A phenylalanine on a loop, next to a helix bearing leucine and isoleucine, marked the binding site on fatty acid-binding protein homolog 7 from Rhabditomorpha. The binder was a nanobody, numbered sequentially along its chain rather than by an antibody scheme. All structures and binding effects here were predicted, and none were measured.

Target: MASMNDFIGRWKLVQTENFDEYMKEIGVGLITRKAAAHLKPILEIRLDGETWNFDQFSTFKNTKLSFKLGEEFVENSPDDRTYNSLFTFENGKLTHRQNKIKENHKSSVLTTWLENGKLIQTYQSGDVICRREWERE

Starting nanobody: QVQLVESGGGLVQAGGSLRLSCAASGSLSSFSPAGWYRQAPGKERELVAAINLRSDGPYYADSVKGRFTISRDNAKNTVYLQMNSLKPEDTAVYYCAAELRGGSYEYWGQGTQVTVSS

Modelled complex:
């Protein structure tokens, strides 16, 4: 079983499936979705004390996310969607639950794990499932 | 009610330059991102460049990197596209677009023709 500390490092995106449909489902705007199809983001994962930092870098959009496992917090997306969010880690998988605060937003669940040296993520909202795969930089 | 109006298109020889302007009738600071699309005859509309209010860098399509520069002036409610080293394959109708912050609705201009002769 992988430890969550095995996630630490810098990761480059190498495979994406159904990301446009996921972004559309959760309400991301057209310009951002079209730009995102061409980005090659880097994900940097760090631990500082008990605080995890998931920072995503690209030429167009950077995001920073800090959290402690098991602690709910208010998460604001770059496109101004809001969530009550919770991260938990069990059986080698990190689960990020994004529970909508506003009626017109969509809830989402993101799952992250290691598989054959790659960092694998699935994003799900309703029936729409996206898969992304990352390799160490 | 917001309107986007493009200007600056025209006919130019290959290797030349043009600057497109997109004036917004409302406050441009209410929009992020904003961008330029183009559509050549018989082709699908493609995103050429985009810019947001954050400190992140702009997006450029691979076909225009190093030649085109997008910028915005929120005080003048205007988005610009500086197009240098123009090629015949840059010939298209160029459309300005912008999205309201916090929403998914986007506004479009009517388009401006750019024609690059060899």
């Amino acid at each position: 079983m992988a430890s969550m500390n095995d996630f630490i490092g810098r990761w480059k995106l190498v495979q994406t499936e159904n990301f446009d449909e996921y972004m559309k489902e959760i309400g991301v705007g057209l310009i951002t979705r079209k730009a995102a199809a061409h980005l090659k983001p880097i994900l940097e994962i760090r631990l500082d004390g008990e605080t995890w930092n998931f920072d995503q870098f690209s030429t167009f959009k950077n995001t920073k996310l800090s959290f402690k496992l098991g602690e709910e917090f208010v998460e604001n997306s770059p496109d101004d969607r809001t969530y009550n969010s919770l991260f938990t880690f069990e059986n080698g998988k990190l689960t990020h639950r994004q529970n909508k605060i506003k009626e017109n937003h969509k809830s989402s669940v993101l799952t992250t794990w290691l598989e054959n040296g790659k960092l694998i993520q699935t994003y799900q909202s309703g029936d729409v499932i996206c898969r992304r795969e990352w390799e160490r930089e | 009610q917001v309107q986007l109006v493009e200007s600056g298109g025209g006919l130019v020889q290959a290797g030349g330059s043009l600057r497109l302007s997109c004036a917004a009738s409302g406050s441009l600071s209410s929009f992020s991102p904003a961008g330029w699309y183009r559509q050549a005859p018989g082709k699908e509309r493609e995103l050429v460049a985009a810019i947001n209010l954050r400190s992140d860098g702009p997006y450029y399509a691979d076909s225009v990197k190093g030649r085109f520069t997008i910028s915005r002036d929120n005080a003048k409610n205007t988005v610009y596209l500086q197009m240098n080293s123009l090629k015949p394959e840059d010939t298209a109708v160029y459309y300005c677009a912008a999205e309201l912050r916090g929403g998914s609705y986007e506004y479009w201009g009517q388009g401006t023709q750019v024609t690059v002769s060899s």

In the starting model, the binder's P33 (CDR1) and framework residues Y37 and L47 lay against target I31 on the helix. CDR2 met the target's F60 loop, while E99 in CDR3 hydrogen-bonded to the backbone of target L30 and I31.

The first design, P33R/A34Y/D56S, was predicted to be a large loss. In CDR2, D56 had rested on target F60, K61 and N62, but serine kept only a hydrogen bond to N62. Arginine at 33 merely grazed target I31, and position 34 stayed marginal. Lost contact on both helix and loop probably contributed.

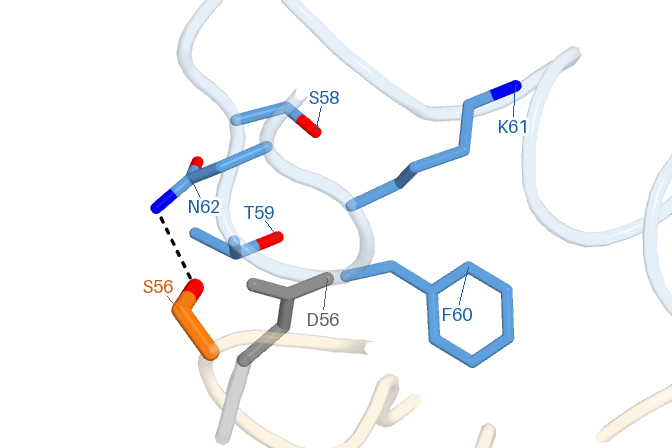
D56S beside target S58 to N62, with the old side chain gray, the new one orange and the target blue. Each close-up shows one of several predicted models, with close polar atoms joined by dashes; only those that persist from model to model count as bonds in the text.

Computationally, D56L/G57L/G102A bound unfavorably compared with the start, still the best design so far. Leucine at 56 gave up all of the aspartate's contacts, and leucine at 57 traded a backbone hydrogen bond with target T59 for contact with F60. Position 102 in CDR3 remained peripheral. Greasy contact apparently did not repay the lost polar bonds.

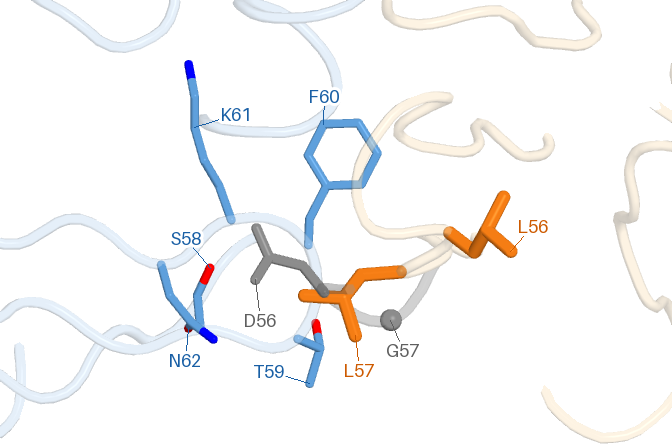
D56L/G57L near target S58 to N62, with the old binder overlaid on the new pose.

The G57S/E99R variant was expected to bind about as well as the start and was not kept. Serine leaned on target F60 instead of bonding to T59. Arginine lost the glutamate's bonds to the target's L30 and I31 backbone but reached that of G27, which may have compensated.

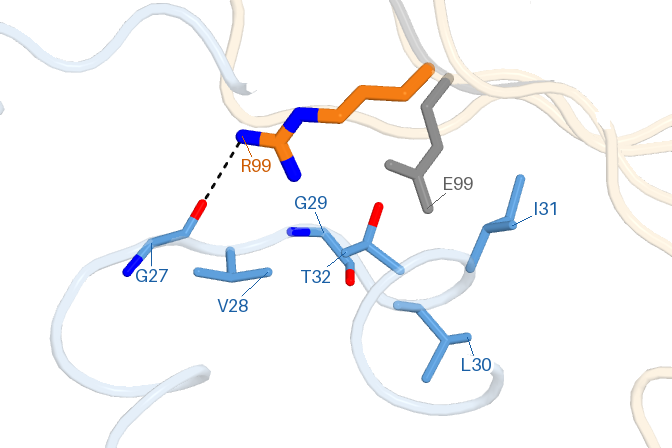
E99R alongside target G27 to T32.

In the model, L28I/P58Y/R101N made the binder superior to the start, and it became the best design so far. Where P58 in CDR2 had only brushed the loop, tyrosine rested on target T59 and its backbone hydrogen-bonded to T59 and F60. Unlike proline, tyrosine has a backbone NH to donate, a plausible source of the gain. Neither I28 nor N101 held a steady contact, though their effects were not separated.

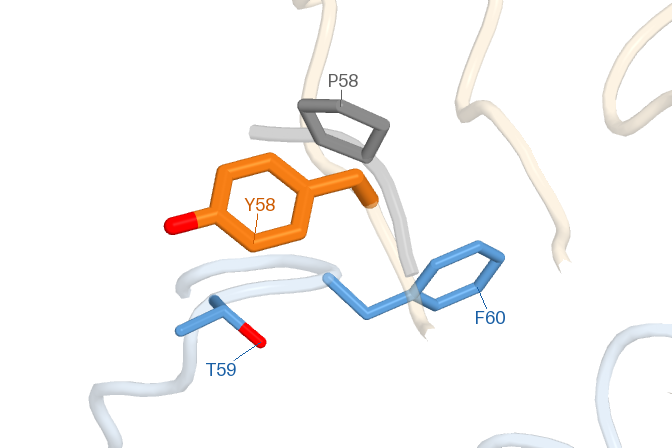
P58Y with target T59 and F60.

For P33F/E106A, the computed verdict was a loss. Phenylalanine touched target I31 and F60, as proline now did, while alanine in CDR3 abandoned the glutamate's packing and backbone bond at target L30. A salt bridge from binder R54 to target D80 also disappeared. The larger ring seemed to offer little in return.

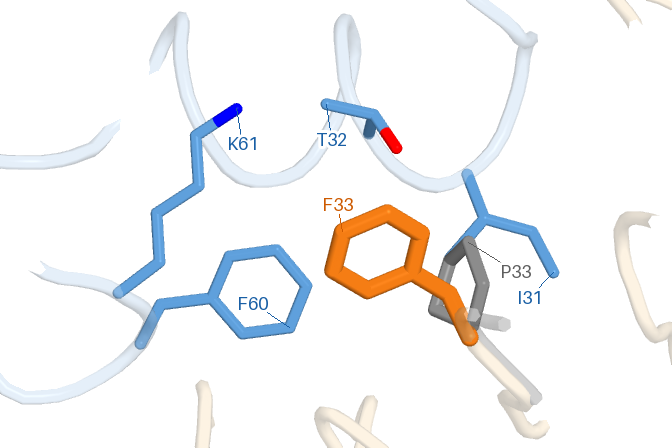
P33F among target I31, T32, F60 and K61.

Computationally, G102D/Y105S compared favorably with the best design so far and was carried forward. Neither CDR3 position made a firm contact before or after, so the effect may have been indirect. Nearby, binder N101 gained hydrogen bonds to target D80 and the P78 backbone, and E99 settled against target L30 as E106 let go.

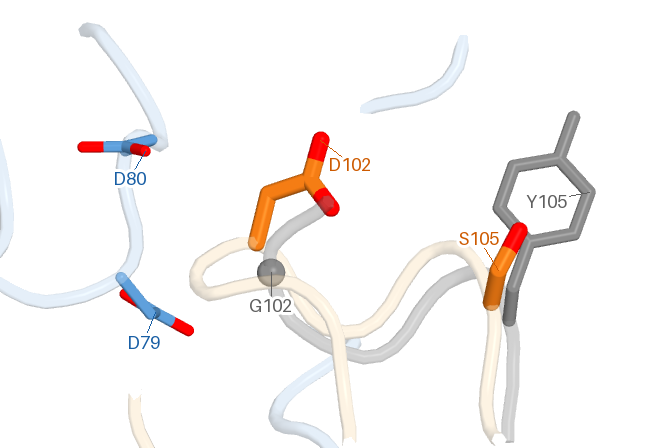
G102D/Y105S near target D79 and D80.

The N52W/G103R/E106M variant was predicted to bind far less avidly than the best design so far. In CDR2, N52 had bonded to the backbone of target F60, whereas tryptophan spread across I31, T32, A35 and F60. Methionine gained contact with target L30 and I31, and arginine held nothing steadily. Binder Y58 lost its hold on T59, suggesting that the added bulk displaced CDR2.

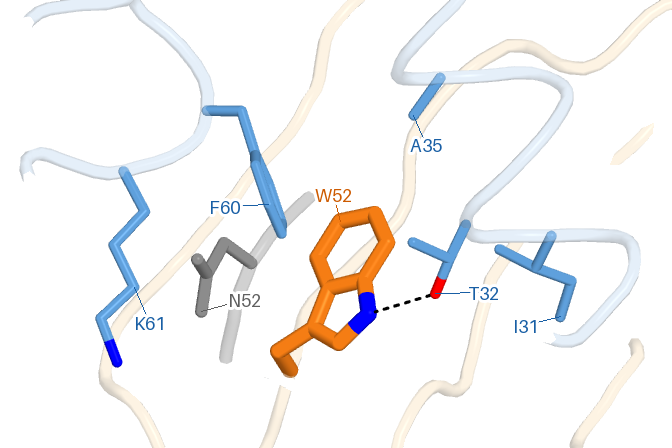
N52W among target I31, T32, A35, F60 and K61.

I51V/G57I presumably left the binder far inferior, as the model could no longer place it confidently. Both original CDR2 residues had only skimmed the target's F60 loop. A branched side chain at 57 may have strained the backbone beside Y58, but there were no reliable contacts to explain the result.

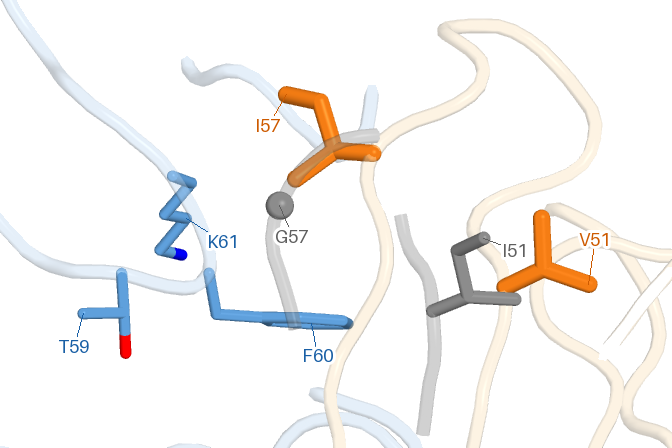
G57I and I51V with target T59, F60 and K61.

P33T/G35H/D102T drew a predicted verdict of a large loss. Threonine at 33 kept the contact with target I31, and position 102 lost its faint ones. Histidine in CDR1 pressed on target I31 and A35, where glycine had left room. Binder Y37 came off I31 and L47 came off K34 and A35, so histidine may have wedged the framework away from the helix.

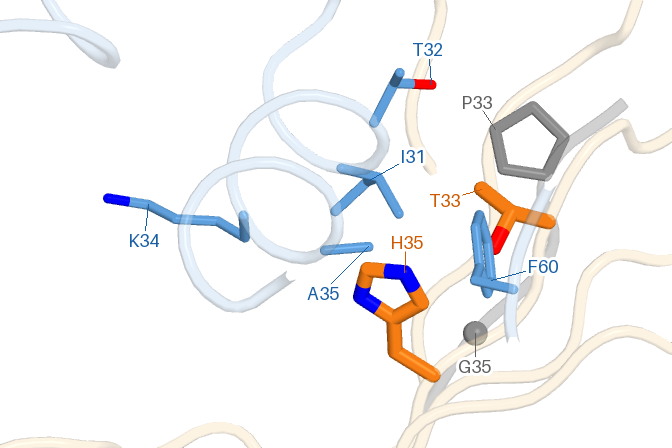
P33T/G35H against target I31, T32, K34, A35 and F60.

Computationally, G57N/D102G bound much less favorably than the best design so far. Asparagine added bonds to the backbone of target S58 and T59, but binder Y58 lost its packing and a hydrogen bond at T59. The restored G102 stayed peripheral. The new bonds seemed to come at the expense of Y58.

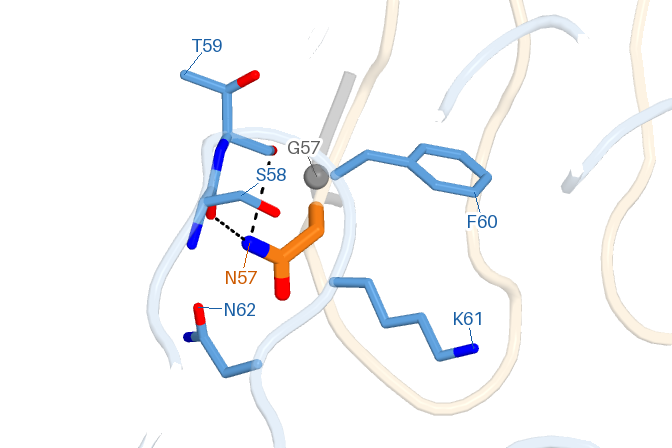
G57N beside target S58 to N62.

The S55T/E99R variant was expected to bind less avidly than the best design so far. Position 55 in CDR2 stayed at the fringe of target F60. Arginine kept only contact with target G29, losing the backbone bonds to L30 and I31, this time with no bond to G27 to offset them.

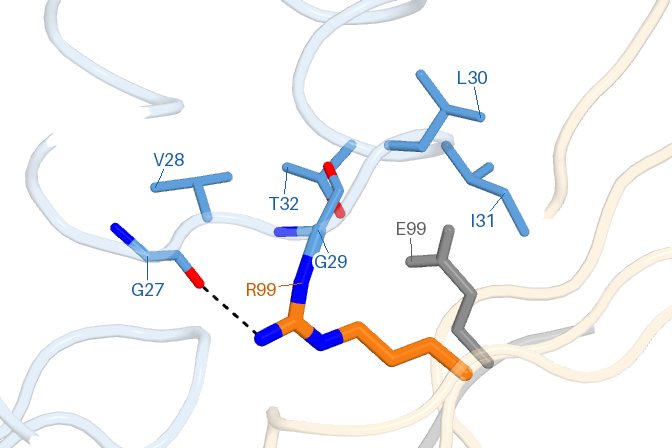
E99R next to target G27 to T32.

As modelled, P33F/N52Y/D102N made the binder far inferior to the best design so far. Phenylalanine added contact with target F60, but tyrosine lay on K61 and P78, forfeiting the bond from N52 to the F60 backbone. Position 102 stayed marginal, and binder N101 lost its hydrogen bonds. Again, a large ring appeared to be a poor replacement at 52.

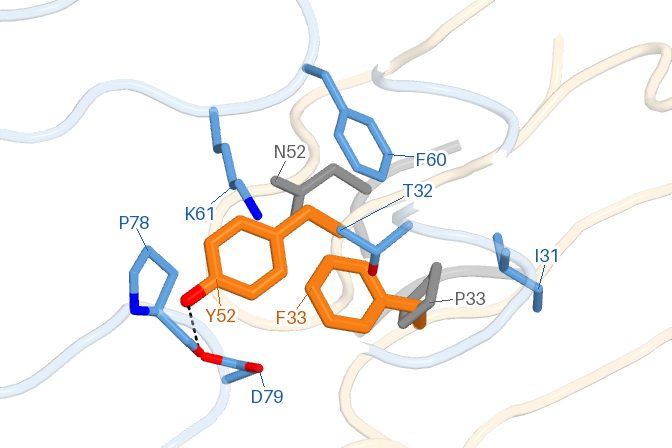
P33F/N52Y with target I31, T32, F60, K61, P78 and D79.

For P33V/E99D, the computed verdict was a gain, and both substitutions were kept. Valine touched target I31 and F60, where proline had been touching only I31. Aspartate retained the backbone bonds to target L30 and I31 and added bonds to the backbone and side chain of T32. Backbone NH groups at the start of a helix welcome a carboxylate, and the shorter residue may have fitted them better. Binder A97 and E106 also closed onto I31, although N101 lost its bonds.

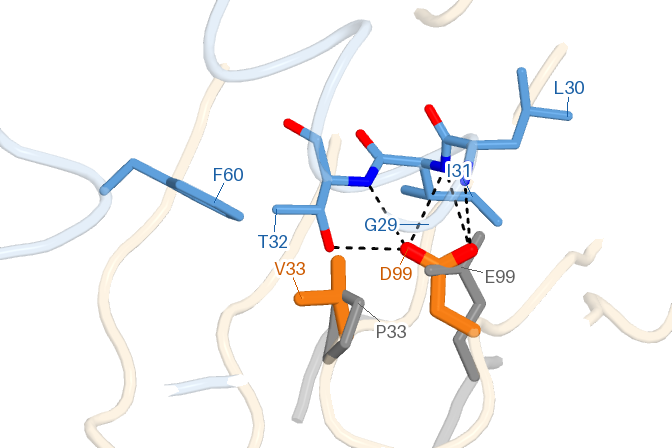
E99D and P33V with target G29 to T32 and F60.

Computationally, A50L/D99L bound far less favorably than the new best design so far, and the pose shifted. Leucine at 50 in CDR2 turned glancing contacts with target A35 and F60 into firm ones. Leucine at 99 could replace none of the aspartate's hydrogen bonds, which probably removed an anchor.

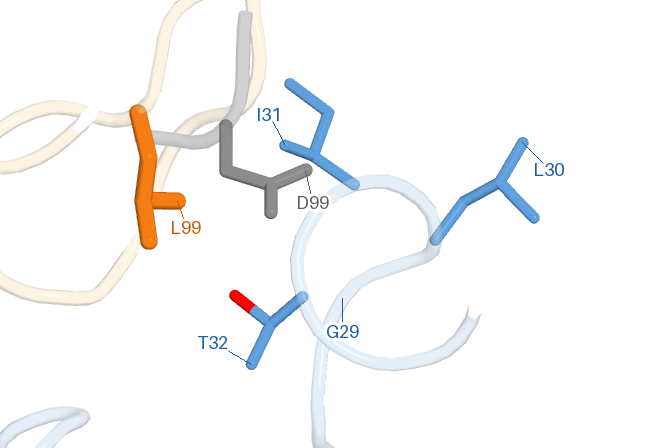
D99L beside target G29 to T32.

The R54F/G57A/D99K variant was predicted to bind far less avidly and in a different pose. Lysine left the helix for a salt bridge with target D127. Phenylalanine exchanged the arginine's bond to the target's P78 backbone for contact with T122, I129 and R131, and position 57 left the loop. A positive charge likely suited the helix start poorly, though it was not tested alone.

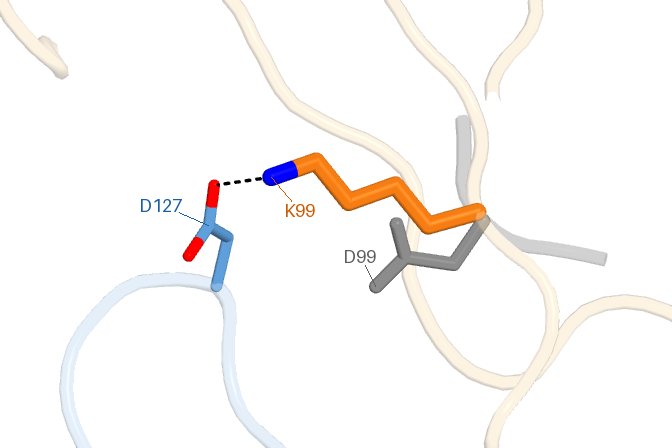
D99K with target D127, with the old binder overlaid on the new pose.

S55A/G57A presumably made the binder far inferior to the best design so far, judging by the model. Position 55 lost its faint touch on target F60, while alanine at 57 settled against that ring. Binder Y58 lost all its contacts with T59, hinting that even a methyl group next door could unseat it.

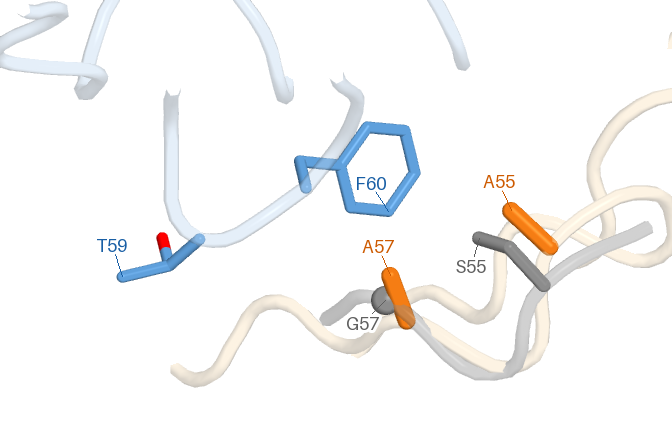
G57A and S55A near target T59 and F60.

The predicted verdict on A97W/A98M was a large loss. At the base of CDR3, tryptophan covered target L30 as well as the I31 that alanine had touched, and position 98 remained marginal. Binder E106 came off both target residues, so the ring may have crowded it out despite new backbone bonds elsewhere in CDR3.

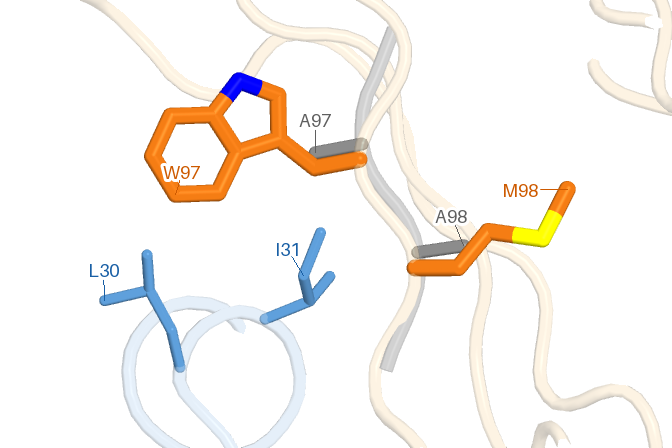
A97W/A98M against target L30 and I31.

Computationally, Y58P/G103S/S105Y bound unfavorably compared with the best design so far. Restoring proline erased the hydrogen bonds and packing at target T59, while positions 103 and 105 made little or no contact either way. This supported the earlier reading of position 58.

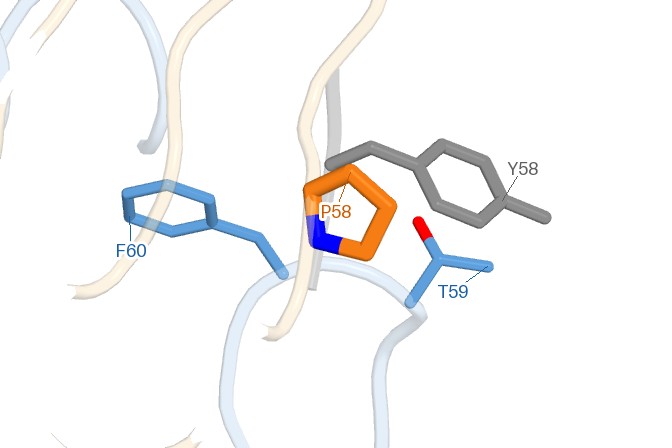
Y58P with target T59 and F60.

The best design overall carried L28I/P33V/P58Y/E99D/R101N/G102D/Y105S. It was predicted to bind far better than the start, with a confidently modelled interface.

Final nanobody: QVQLVESGGGLVQAGGSLRLSCAASGSISSFSVAGWYRQAPGKERELVAAINLRSDGYYYADSVKGRFTISRDNAKNTVYLQMNSLKPEDTAVYYCAADLNDGSSEYWGQGTQVTVSS

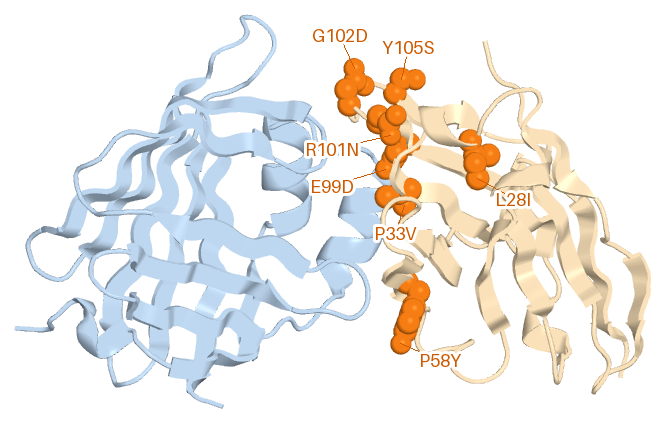
The whole final complex, with the target pale blue, the binder pale orange and side chains that differ from the start as orange spheres.

The predictions favored a binder that held two stretches of target backbone. At the helix start, L30 to T32, they favored a short carboxylate at binder position 99. At the T59 and F60 loop, they favored asparagine at 52 and tyrosine at 58, the latter bonding through its backbone, with glycine beside it at 57. Between these anchors, compact V33 and A97 joined Y37 and E106 around target I31, while binder L47 and Y59 covered the helix further along and R54 reached target P78.

The models argued against bulk at binder positions 33, 35, 52 and 97, a side chain at 57 once Y58 was present, proline at 58, and greasy or positive residues at 99. These preferences were inferred from substitutions made in groups, but extra contact was repeatedly predicted to be a poor trade when it disturbed the backbone hydrogen bonds.